# A nanobody against the PRC barrel domain of RimM

The target was the PRC barrel domain of ribosome maturation factor RimM from Legionella pneumophila.

Target sequence: PGEYYWYQLIGMSVINSKGDLFGKVVEIMPTGSNDVLVVEGEKRHLIPYLPGQFVINIDESQQVITVDWDMNF

Starting nanobody, numbered sequentially along the chain: QVQLQESGGGLVQPGGSLRLSCAASGSTYIGIAWGWYRQTPGNQRELVATITSGGITYYADSLKGRFTISRENAENTVYLQMNSLKPEDTAIYYCKYLYSSPSRPSGYYWGQGTQVTVSS

Here is the predicted structure of the unmutated complex.
């Protein structure tokens, strides 16, 4: 639990704990230091893939990622 | 489409308690999060509490632990237990339901709202 290949993350829904829906992961973008989740919803969101920091939880059974991220960032 | 039905609102004296419920029906979409919001006339809806399908909860700081959000294990129903109610808690309370589908974009629905009135 907590270790995922990037292909497992594609298609998961992304929310934050405040009930904001970011959309679904469409791409993982490497940056040299960490990967970035590319999330498409009403707009595009770029969320650093840093489990324990910006990624709070990944629920594989429900296909949802919970992030600590501001919807308007 | 998903239909949300809030219930449990009403008139209550200060210091009293109410339990709101919100049931989702009409779709095979998978619920990924639920939220309760409230609104007074002339103001924006404000977040009260949320719970994710994984059990992660969030509460607005102003509630000071007086409200508890929960969900049934096997049901598409979430609850808001409201204790030590104050006149300033008077508002229309709305349920928000976040869902996912394997073949369609994720989305959300709002309920129609239930009135809570705290007055002597």
């Amino acid at each position: 639990p907590g270790e995922y290949y990037w292909y497992q993350l594609i298609g998961m829904s992304v929310i934050n704990s405040k009930g904001d829906l970011f959309g679904k992961v469409v791409e993982i973008m490497p940056t040299g230091s960490n990967d970035v989740l590319v999330v498409e919803g009403e707009k595009r969101h770029l969320i650093p893939y840093l489990p324990g920091q910006f990624v709070i939880n990944i629920d594989e059974s429900q296909q949802v990622i919970t992030v600590d991220w501001d919807m308007n960032f | 489409q998903v239909q949300l039905q809030e219930s449990g609102g009403g008139l209550v004296q200060p210091g009293g308690s109410l339990r709101l419920s919100c049931a989702a029906s009409g779709s095979t979409y998978i619920g990924i999060a639920w939220g309760w919001y409230r609104q007074t006339p002339g103001n924006q809806r404000e977040l009260v509490a949320t719970i994710t399908s994984g059990g992660i909860t969030y509460y607005a700081d102003s509630l000071k632990g007086r409200f508890t959000i929960s969900r049934e294990n096997a049901e598409n129903t979430v609850y808001l237990q409201m204790n030590s109610l104050k006149p300033e808690d008077t508002a229309i309370y709305y349920c928000k339901y976040l869902y996912s589908s394997p073949s369609r974009p994720s989305g959300y629905y709002w309920g129609q709202g239930t009135q809570v009135t705290v007055s002597s």

Every structure and outcome here was a computed view of the interface, and none was measured in a laboratory.

## The binding loops

The first design changed I to R at position 30, Y to F at 58, R to G at 104 and Y to Q at 108. On the binder, I30 had grazed target Q62, Y58 had rested on target S17 and K18, R104 had made a backbone hydrogen bond to target K24, and Y108 had brushed target L21 and E42.

The result was a predicted gain, and this became the parent sequence, the base for further edits. Binder R30 hydrogen-bonded to the backbone of target Q62, and binder S53 also gained a bond to Q62. F58 lay against target S17, I56 and T66, G104 kept the backbone bond, and Q108 skimmed target G19. The new bonds may have helped, though no edit was tested alone.

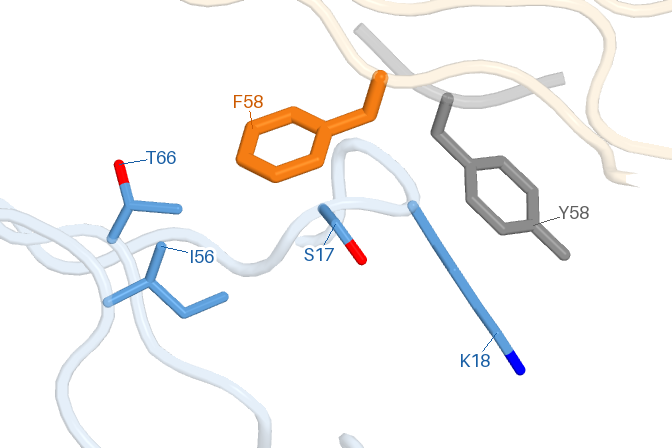
Y to F at position 58, with the old side chain gray, the new one orange, and target S17, K18, I56 and T66 blue. Here and below, any dashes link polar atoms that lie close in one sampled model; a bond that most other predictions lack is treated as absent in the text.

Next came I to V at position 32, A to L at 33, S to N at 53 and F to V at 58. I32 had sat on target V64, A33 had grazed target I15, and S53 and F58 had made the contacts just described.

A predicted loss followed, so the parent sequence stayed. V32 and N53 kept their partners and L33 reached target I15 and G19, but V58 held only target S17, and binder S106 lost its hydrogen bond to target S13. Those missing contacts may have outweighed the added ones.

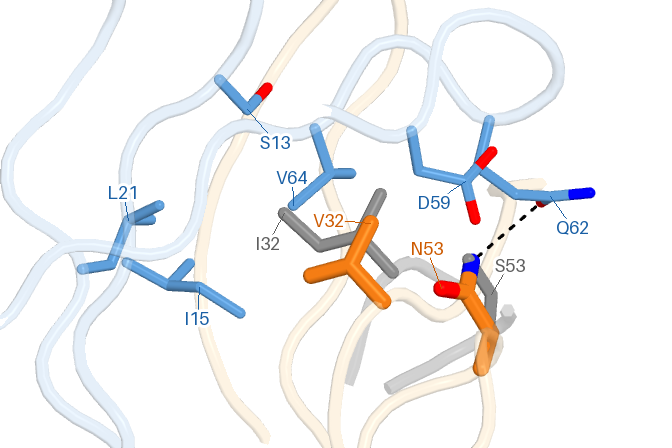
I to V at position 32 and S to N at 53, near target I15, Q62 and V64.

Another design paired I to L at position 32 with G to R at 54. The isoleucine had leaned on target V64, and the glycine had lightly touched target D59 and Q62.

This brought a large predicted loss, with no reliable placement of the nanobody. Leucine branches differently from isoleucine, and arginine needs far more room than glycine, so either could have spoiled the fit.

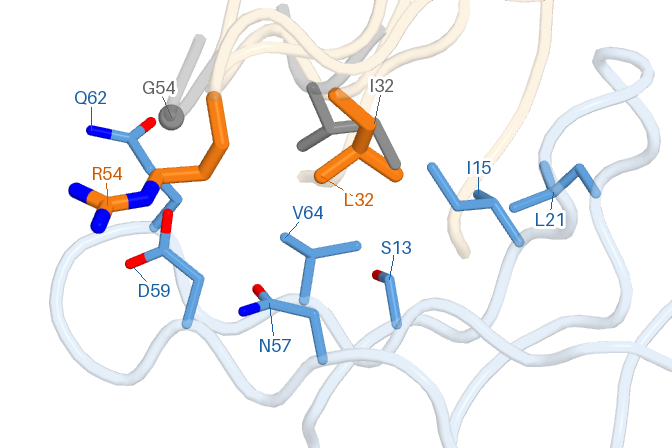
I to L at position 32 and G to R at 54, near target D59, Q62 and V64.

## Around target I15 and G19

A to I at position 33 came with K to N at 96. A33 had just reached target I15, while K96 had hydrogen-bonded to the backbone of target G19.

The predicted loss was large, and the binding arrangement was uncertain. Asparagine was perhaps too short to reach the backbone as lysine had, or isoleucine too bulky for the alanine's space.

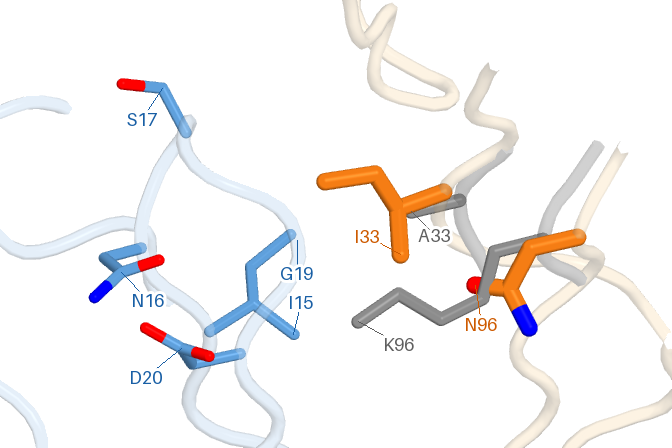
A to I at position 33 and K to N at 96, near target I15, S17 and G19.

Then came A to L at position 33, T to W at 52, L to F at 98 and P to W at 102. L98 had rested on target G19. The other contacts had been faint: A33 with target I15, T52 with target I15 and T66, and P102 with target K24.

Together they gave a large predicted loss and no convincing complex. Every side chain had grown, which suggested crowding without locating it.

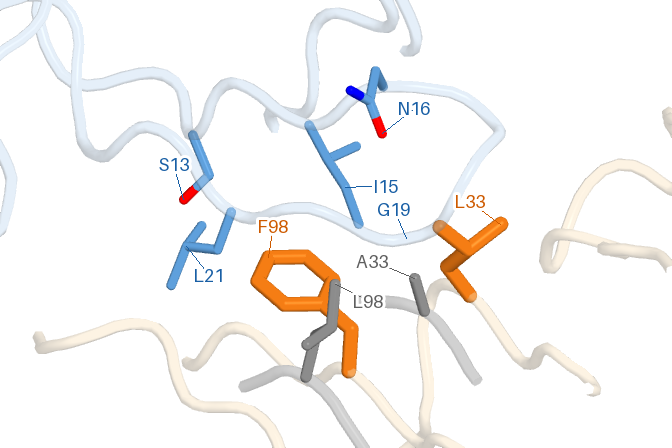
L to F at position 98 and A to L at 33, near target I15, G19 and L21.

## CDR3 beside target S13 and K24

Two binder serines changed together, S to A at position 53 and S to D at 106. S53 had hydrogen-bonded to target Q62 and lain against it. S106 had bonded to target S13 and touched target L21.

Here there was a predicted gain, and both edits entered the parent sequence. A53 gave up the bond but stayed against target Q62. D106 kept the serine's contacts and also settled against target K24, forming a salt bridge. Placing a negative carboxylate beside that positive lysine was the likeliest benefit, although the two edits were never separated.

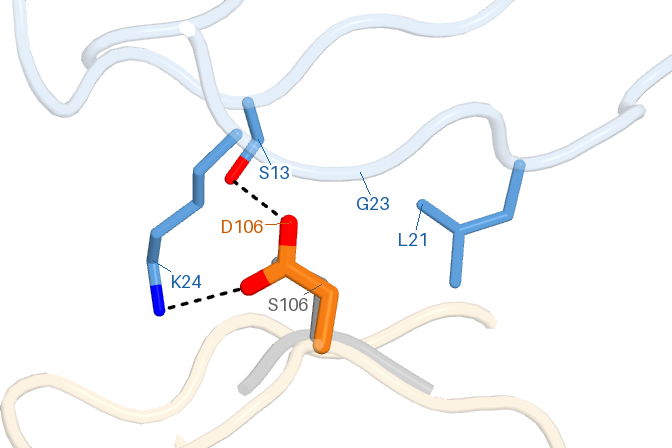
S to D at position 106, near target S13, L21, G23 and K24.

The following design carried A to G at position 33, S to E at 100, P to D at 105 and D to N at 106. A33 had grazed target I15, S100 had bonded to target S13, P105 had brushed target K24, and D106 had made the salt bridge.

A large predicted loss resulted, without a trustworthy structure. Asparagine resembles aspartate but lacks its charge, and the acids added nearby apparently did not compensate.

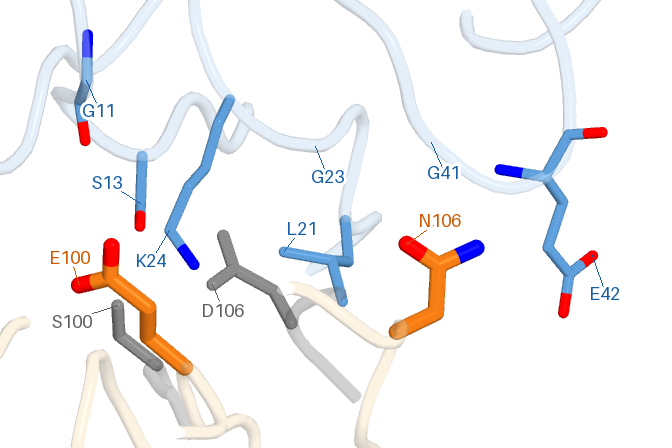
D to N at position 106 and S to E at 100, laid onto the parent's pose near target S13, K24 and E42.

I to L at position 32 was then combined with D to P at 106. I32 had contacted target V64, and D106 had engaged target S13, L21 and K24.

The pair produced a large predicted loss. L32 spread across target S13, I15 and V64, and P106 lay on target L21, G23 and K24. Proline, however, made neither the hydrogen bond nor the salt bridge, and broader packing seemed a poor substitute.

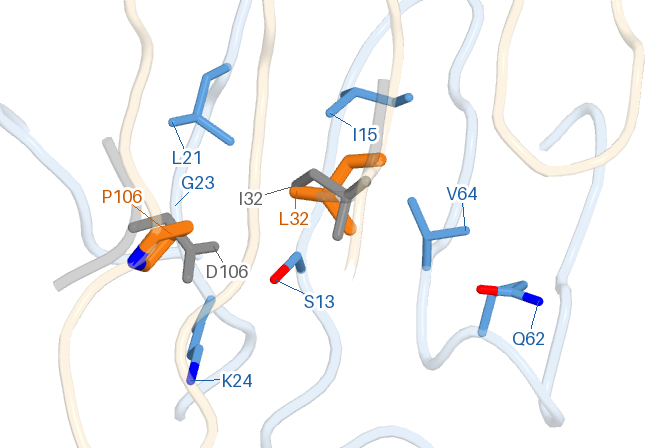
D to P at position 106 and I to L at 32, near target S13, L21, K24 and V64.

The next edits were I to Y at position 32, G to R at 54, S to R at 100 and S to W at 101. I32 had met target V64, G54 had skimmed target D59 and Q62, S100 had bonded to target S13, and S101 had made a backbone bond to target K24.

This too was a large predicted loss, and no dependable pose emerged. Four bulkier side chains may simply have kept the surfaces apart.

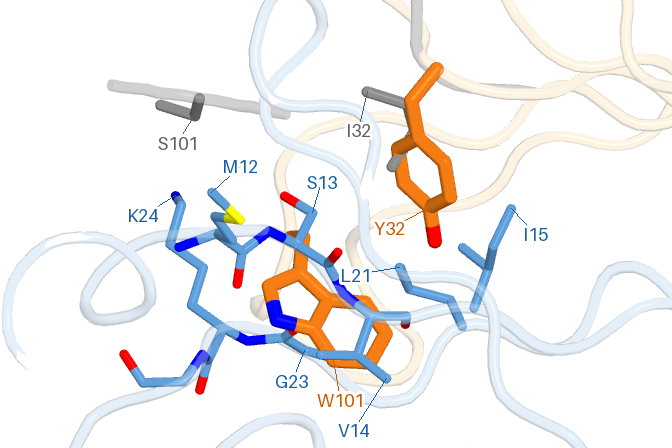
S to W at position 101 and I to Y at 32, laid onto the parent's pose near target S13, I15 and K24.

## The target loop from S17 to G19

One design joined T to Y at position 52 with K to S at 96. T52 had lightly touched target I15 and T66, and K96 had bonded to the backbone of target G19.

It showed a large predicted loss, and the nanobody adopted a different pose. Y52 hydrogen-bonded to target S33 and N34 and lay against target N34, P48, L50 and F54, while S96 had no consistent partner. Losing the lysine's bond or crowding position 52 may have disfavored the original site.

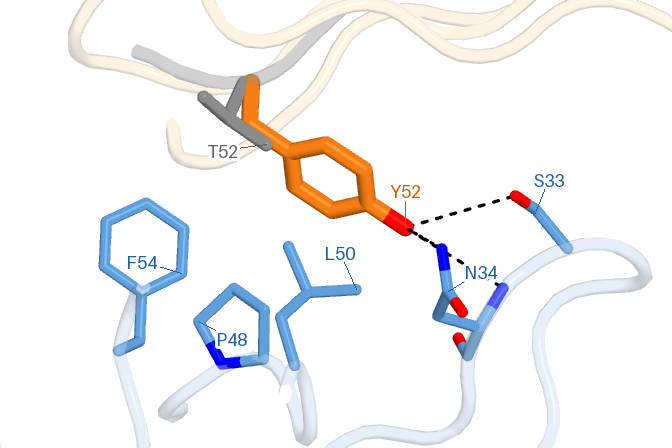
T to Y at position 52, with the old binder laid onto the new pose near target S33, N34, P48, L50 and F54.

R to L at position 30, A to I at 33, T to Q at 50 and D to Q at 106 came next. R30 and T50 had bonded to the target backbone at Q62 and S17, respectively, with T50 also touching target K18. A33 had grazed target I15, and D106 had paired with target K24.

The outcome was a large predicted loss, with the pose unresolved. Disturbing several polar contacts at once could have explained it.

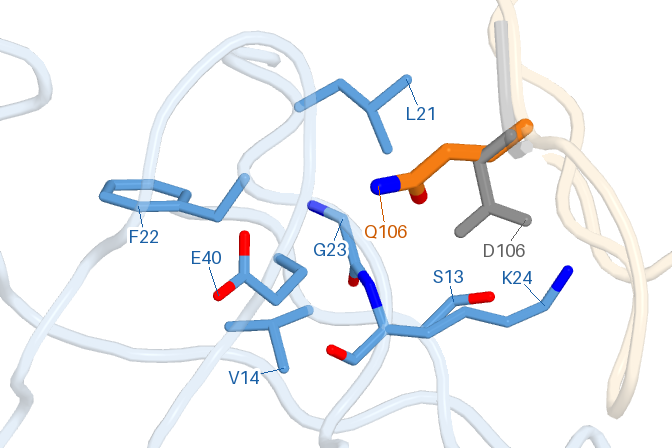
D to Q at position 106, laid onto the parent's pose near target S13, L21 and K24.

## CDR3 and the neighboring loops

Another design changed I to L at position 32, S to T at 101, D to V at 106 and Q to A at 108. I32 had sat on target V64, S101 and D106 had both held target K24, and Q108 had brushed target G19 and L21.

These edits led to a large predicted loss and no credible placement. Valine could not supply aspartate's polar contacts, though leucine at 32 was also a suspect.

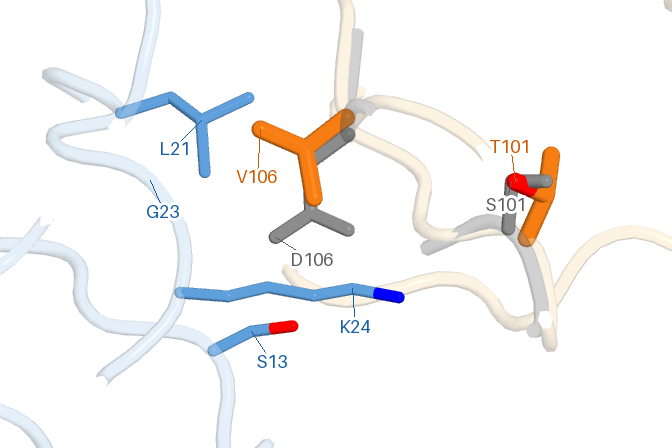
D to V at position 106 and S to T at 101, near target S13, L21 and K24.

T to N at position 52 was tried with F to T at 58, P to G at 102 and D to Q at 106. T52 had skimmed target I15 and T66, F58 had covered target S17 and T66, and P102 had grazed target K24, the salt-bridge partner of D106.

Again the predicted loss was large. N52 stayed peripheral, T58 kept only target S17, and G102 added a backbone bond to target K24. Q106 lay along target L21, G23 and K24 with neither the salt bridge nor the bond to target S13, plausibly the main cost.

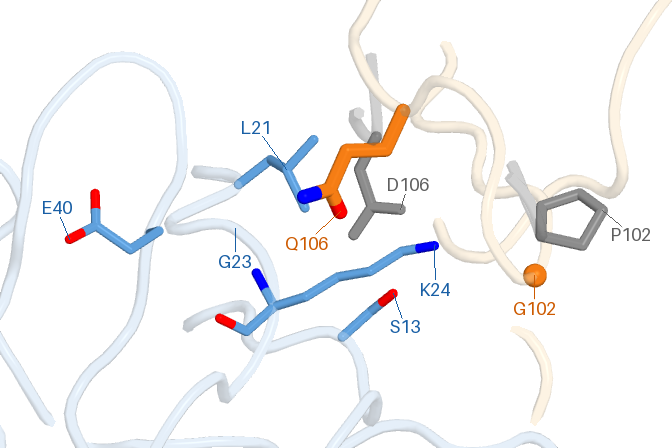
D to Q at position 106 and P to G at 102, near target S13, L21 and K24.

Within CDR3, G to Y at position 104 accompanied D to T at 106. Both old residues had held target K24, one by a backbone bond and the other by charge.

A large predicted loss came of it. Y104 only brushed target K24, while T106 kept the bond to target S13 and the contact with target L21. That hinted that the hold on the lysine mattered, even with the serine bond intact.

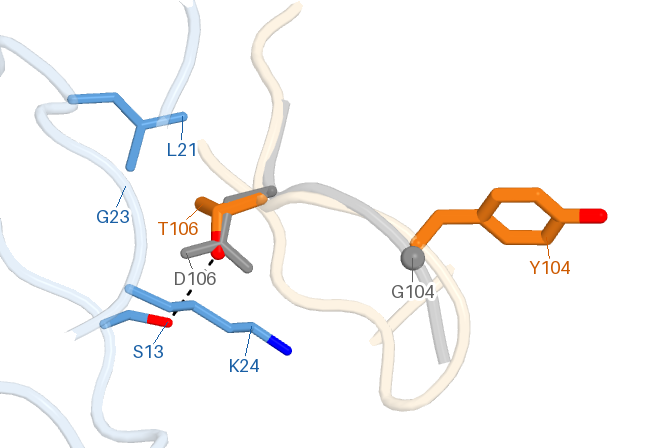
D to T at position 106 and G to Y at 104, near target S13, L21 and K24.

The next design made R to K at position 30, I to L at 32, G to A at 54 and P to E at 102. R30 had bonded to the backbone of target Q62, I32 had met target V64, G54 had skimmed target D59 and Q62, and P102 had grazed target K24.

This combination gave a large predicted loss. K30 kept its bond, A54 brushed target D59, and E102 found no steady partner. L32 traded target V64 for S13, and binder G104 lost its backbone bond. Every design with leucine at 32 had fared poorly, suggesting a shape mismatch, though other edits always came along.

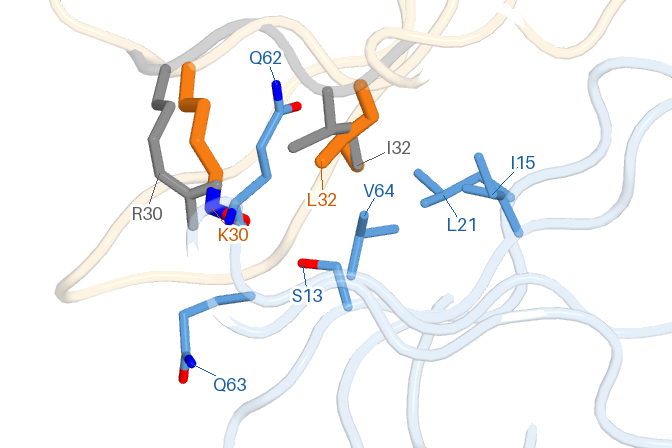
I to L at position 32 and R to K at 30, near target S13, Q62 and V64.

## CDR2 and CDR3 along the target strands

T to M at position 52 was paired with S to G at 101. T52 had only just reached target I15 and T66, and S101 had made a backbone bond to target K24.

The prediction was essentially unchanged, and the parent sequence was kept. M52 lay on target I15 and S17, and G101 preserved the backbone bond. Binder S100 gained a bond to target K24, but binder G104 lost its own and binder L98 left target G19, so the changes may have cancelled out.

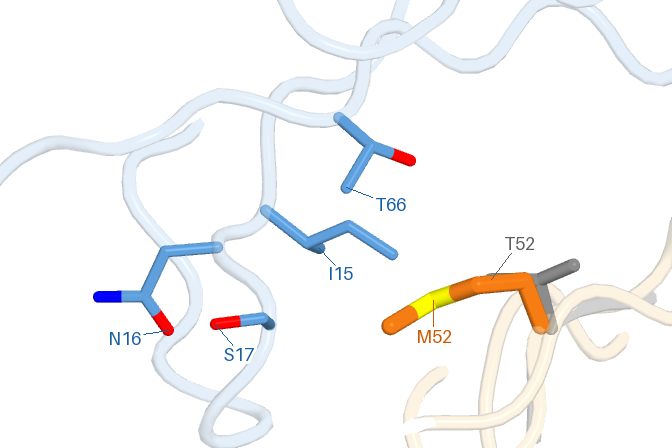
T to M at position 52, near target I15, N16, S17 and T66.

Then came I to V at position 32, I to Y at 56, L to V at 98 and D to Y at 106. On the binder, I32 had touched target V64, I56 target N57, L98 target G19 and L21, and D106 target S13, L21 and K24.

The design suffered a large predicted loss and could not be placed reliably. Shortening two hydrophobic side chains and removing the negative charge could each have contributed.

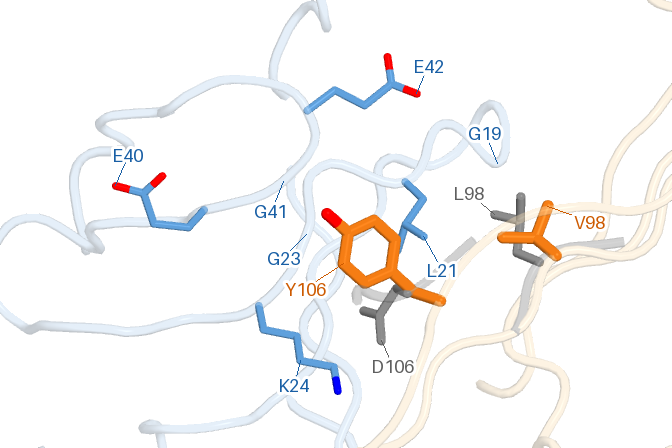
D to Y at position 106 and L to V at 98, near target G19, L21 and K24.

F to T at position 58 returned, now with S to L at 101. F58 had spanned target S17 and T66, and S101 had made its backbone bond to target K24.

Neither a predicted gain nor a loss emerged, and the parent sequence stood. T58 touched only target S17, and L101 kept the bond, presumably because it needed no particular side chain. Threonine at 58 therefore looked an unlikely cause of the earlier large loss that included it.

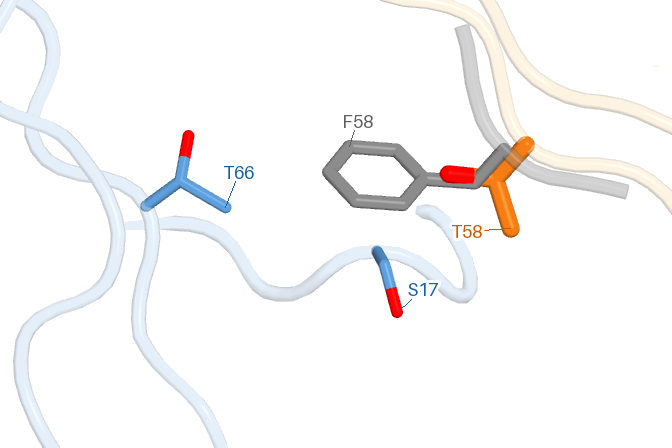
F to T at position 58, near target S17 and T66.

I to L at position 56 came with G to K at 107. Binder I56 had rested on target N57, and G107 had brushed target L21.

The prediction stayed about level, and neither edit was carried forward. Both new residues kept those contacts, suggesting some tolerance here. Binder R30 engaged target Q62 more fully, with no evident benefit.

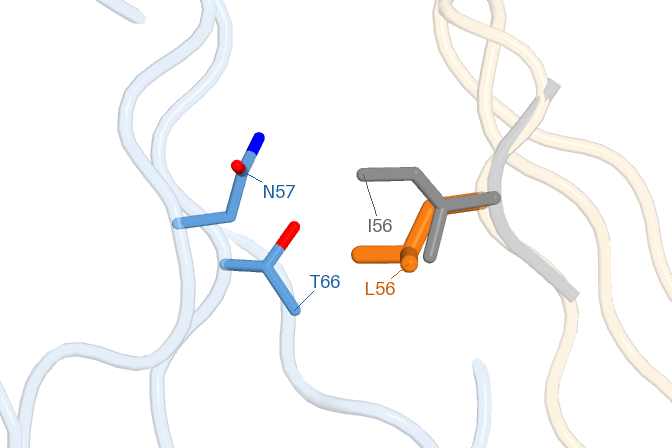
I to L at position 56, near target N57 and T66.

## The whole interface

The best design was the parent sequence established by the sixth design. It carried I to R at position 30, S to A at 53, Y to F at 58, R to G at 104, S to D at 106 and Y to Q at 108. It represented a large predicted gain over the start, with moderate confidence in the modelled interface.

Final sequence: QVQLQESGGGLVQPGGSLRLSCAASGSTYRGIAWGWYRQTPGNQRELVATITAGGITFYADSLKGRFTISRENAENTVYLQMNSLKPEDTAIYYCKYLYSSPSGPDGQYWGQGTQVTVSS

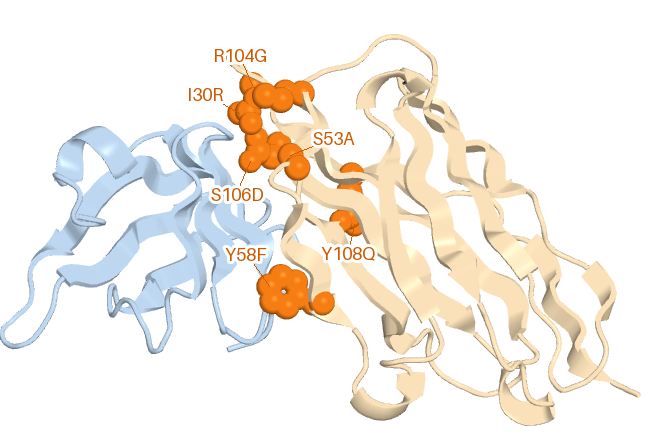
The final complex, with the target pale blue, the binder pale orange, and side chains that differ from the start as orange spheres.

What the predictions favored most consistently was aspartate at binder position 106, a short, negative side chain that reached both target S13 and K24. Every design that replaced it showed a large predicted loss, although each carried other edits too. The favored interface also had hydrogen bonds from binder R30, Y37, T50 and K96 to the target backbone at Q62, K18, S17 and G19, respectively. Binder S100 bonded to target S13, and binder positions 101 and 104 made backbone bonds to target K24.

For packing, the predictions favored keeping the hydrophobic binder I32 on target V64 and L98 on target G19 and L21, along with a small alanine at 33. There was more freedom elsewhere, since methionine at 52, leucine at 56, threonine at 58, glycine or leucine at 101 and lysine at 107 all appeared in neutral designs.

The designs to avoid, on this computed evidence, were those that removed binder D106 or K96, put leucine at 32, or brought bulk to 33 or 54 or an aromatic ring to 52. Extra packing did not appear to make up for lost polar contacts.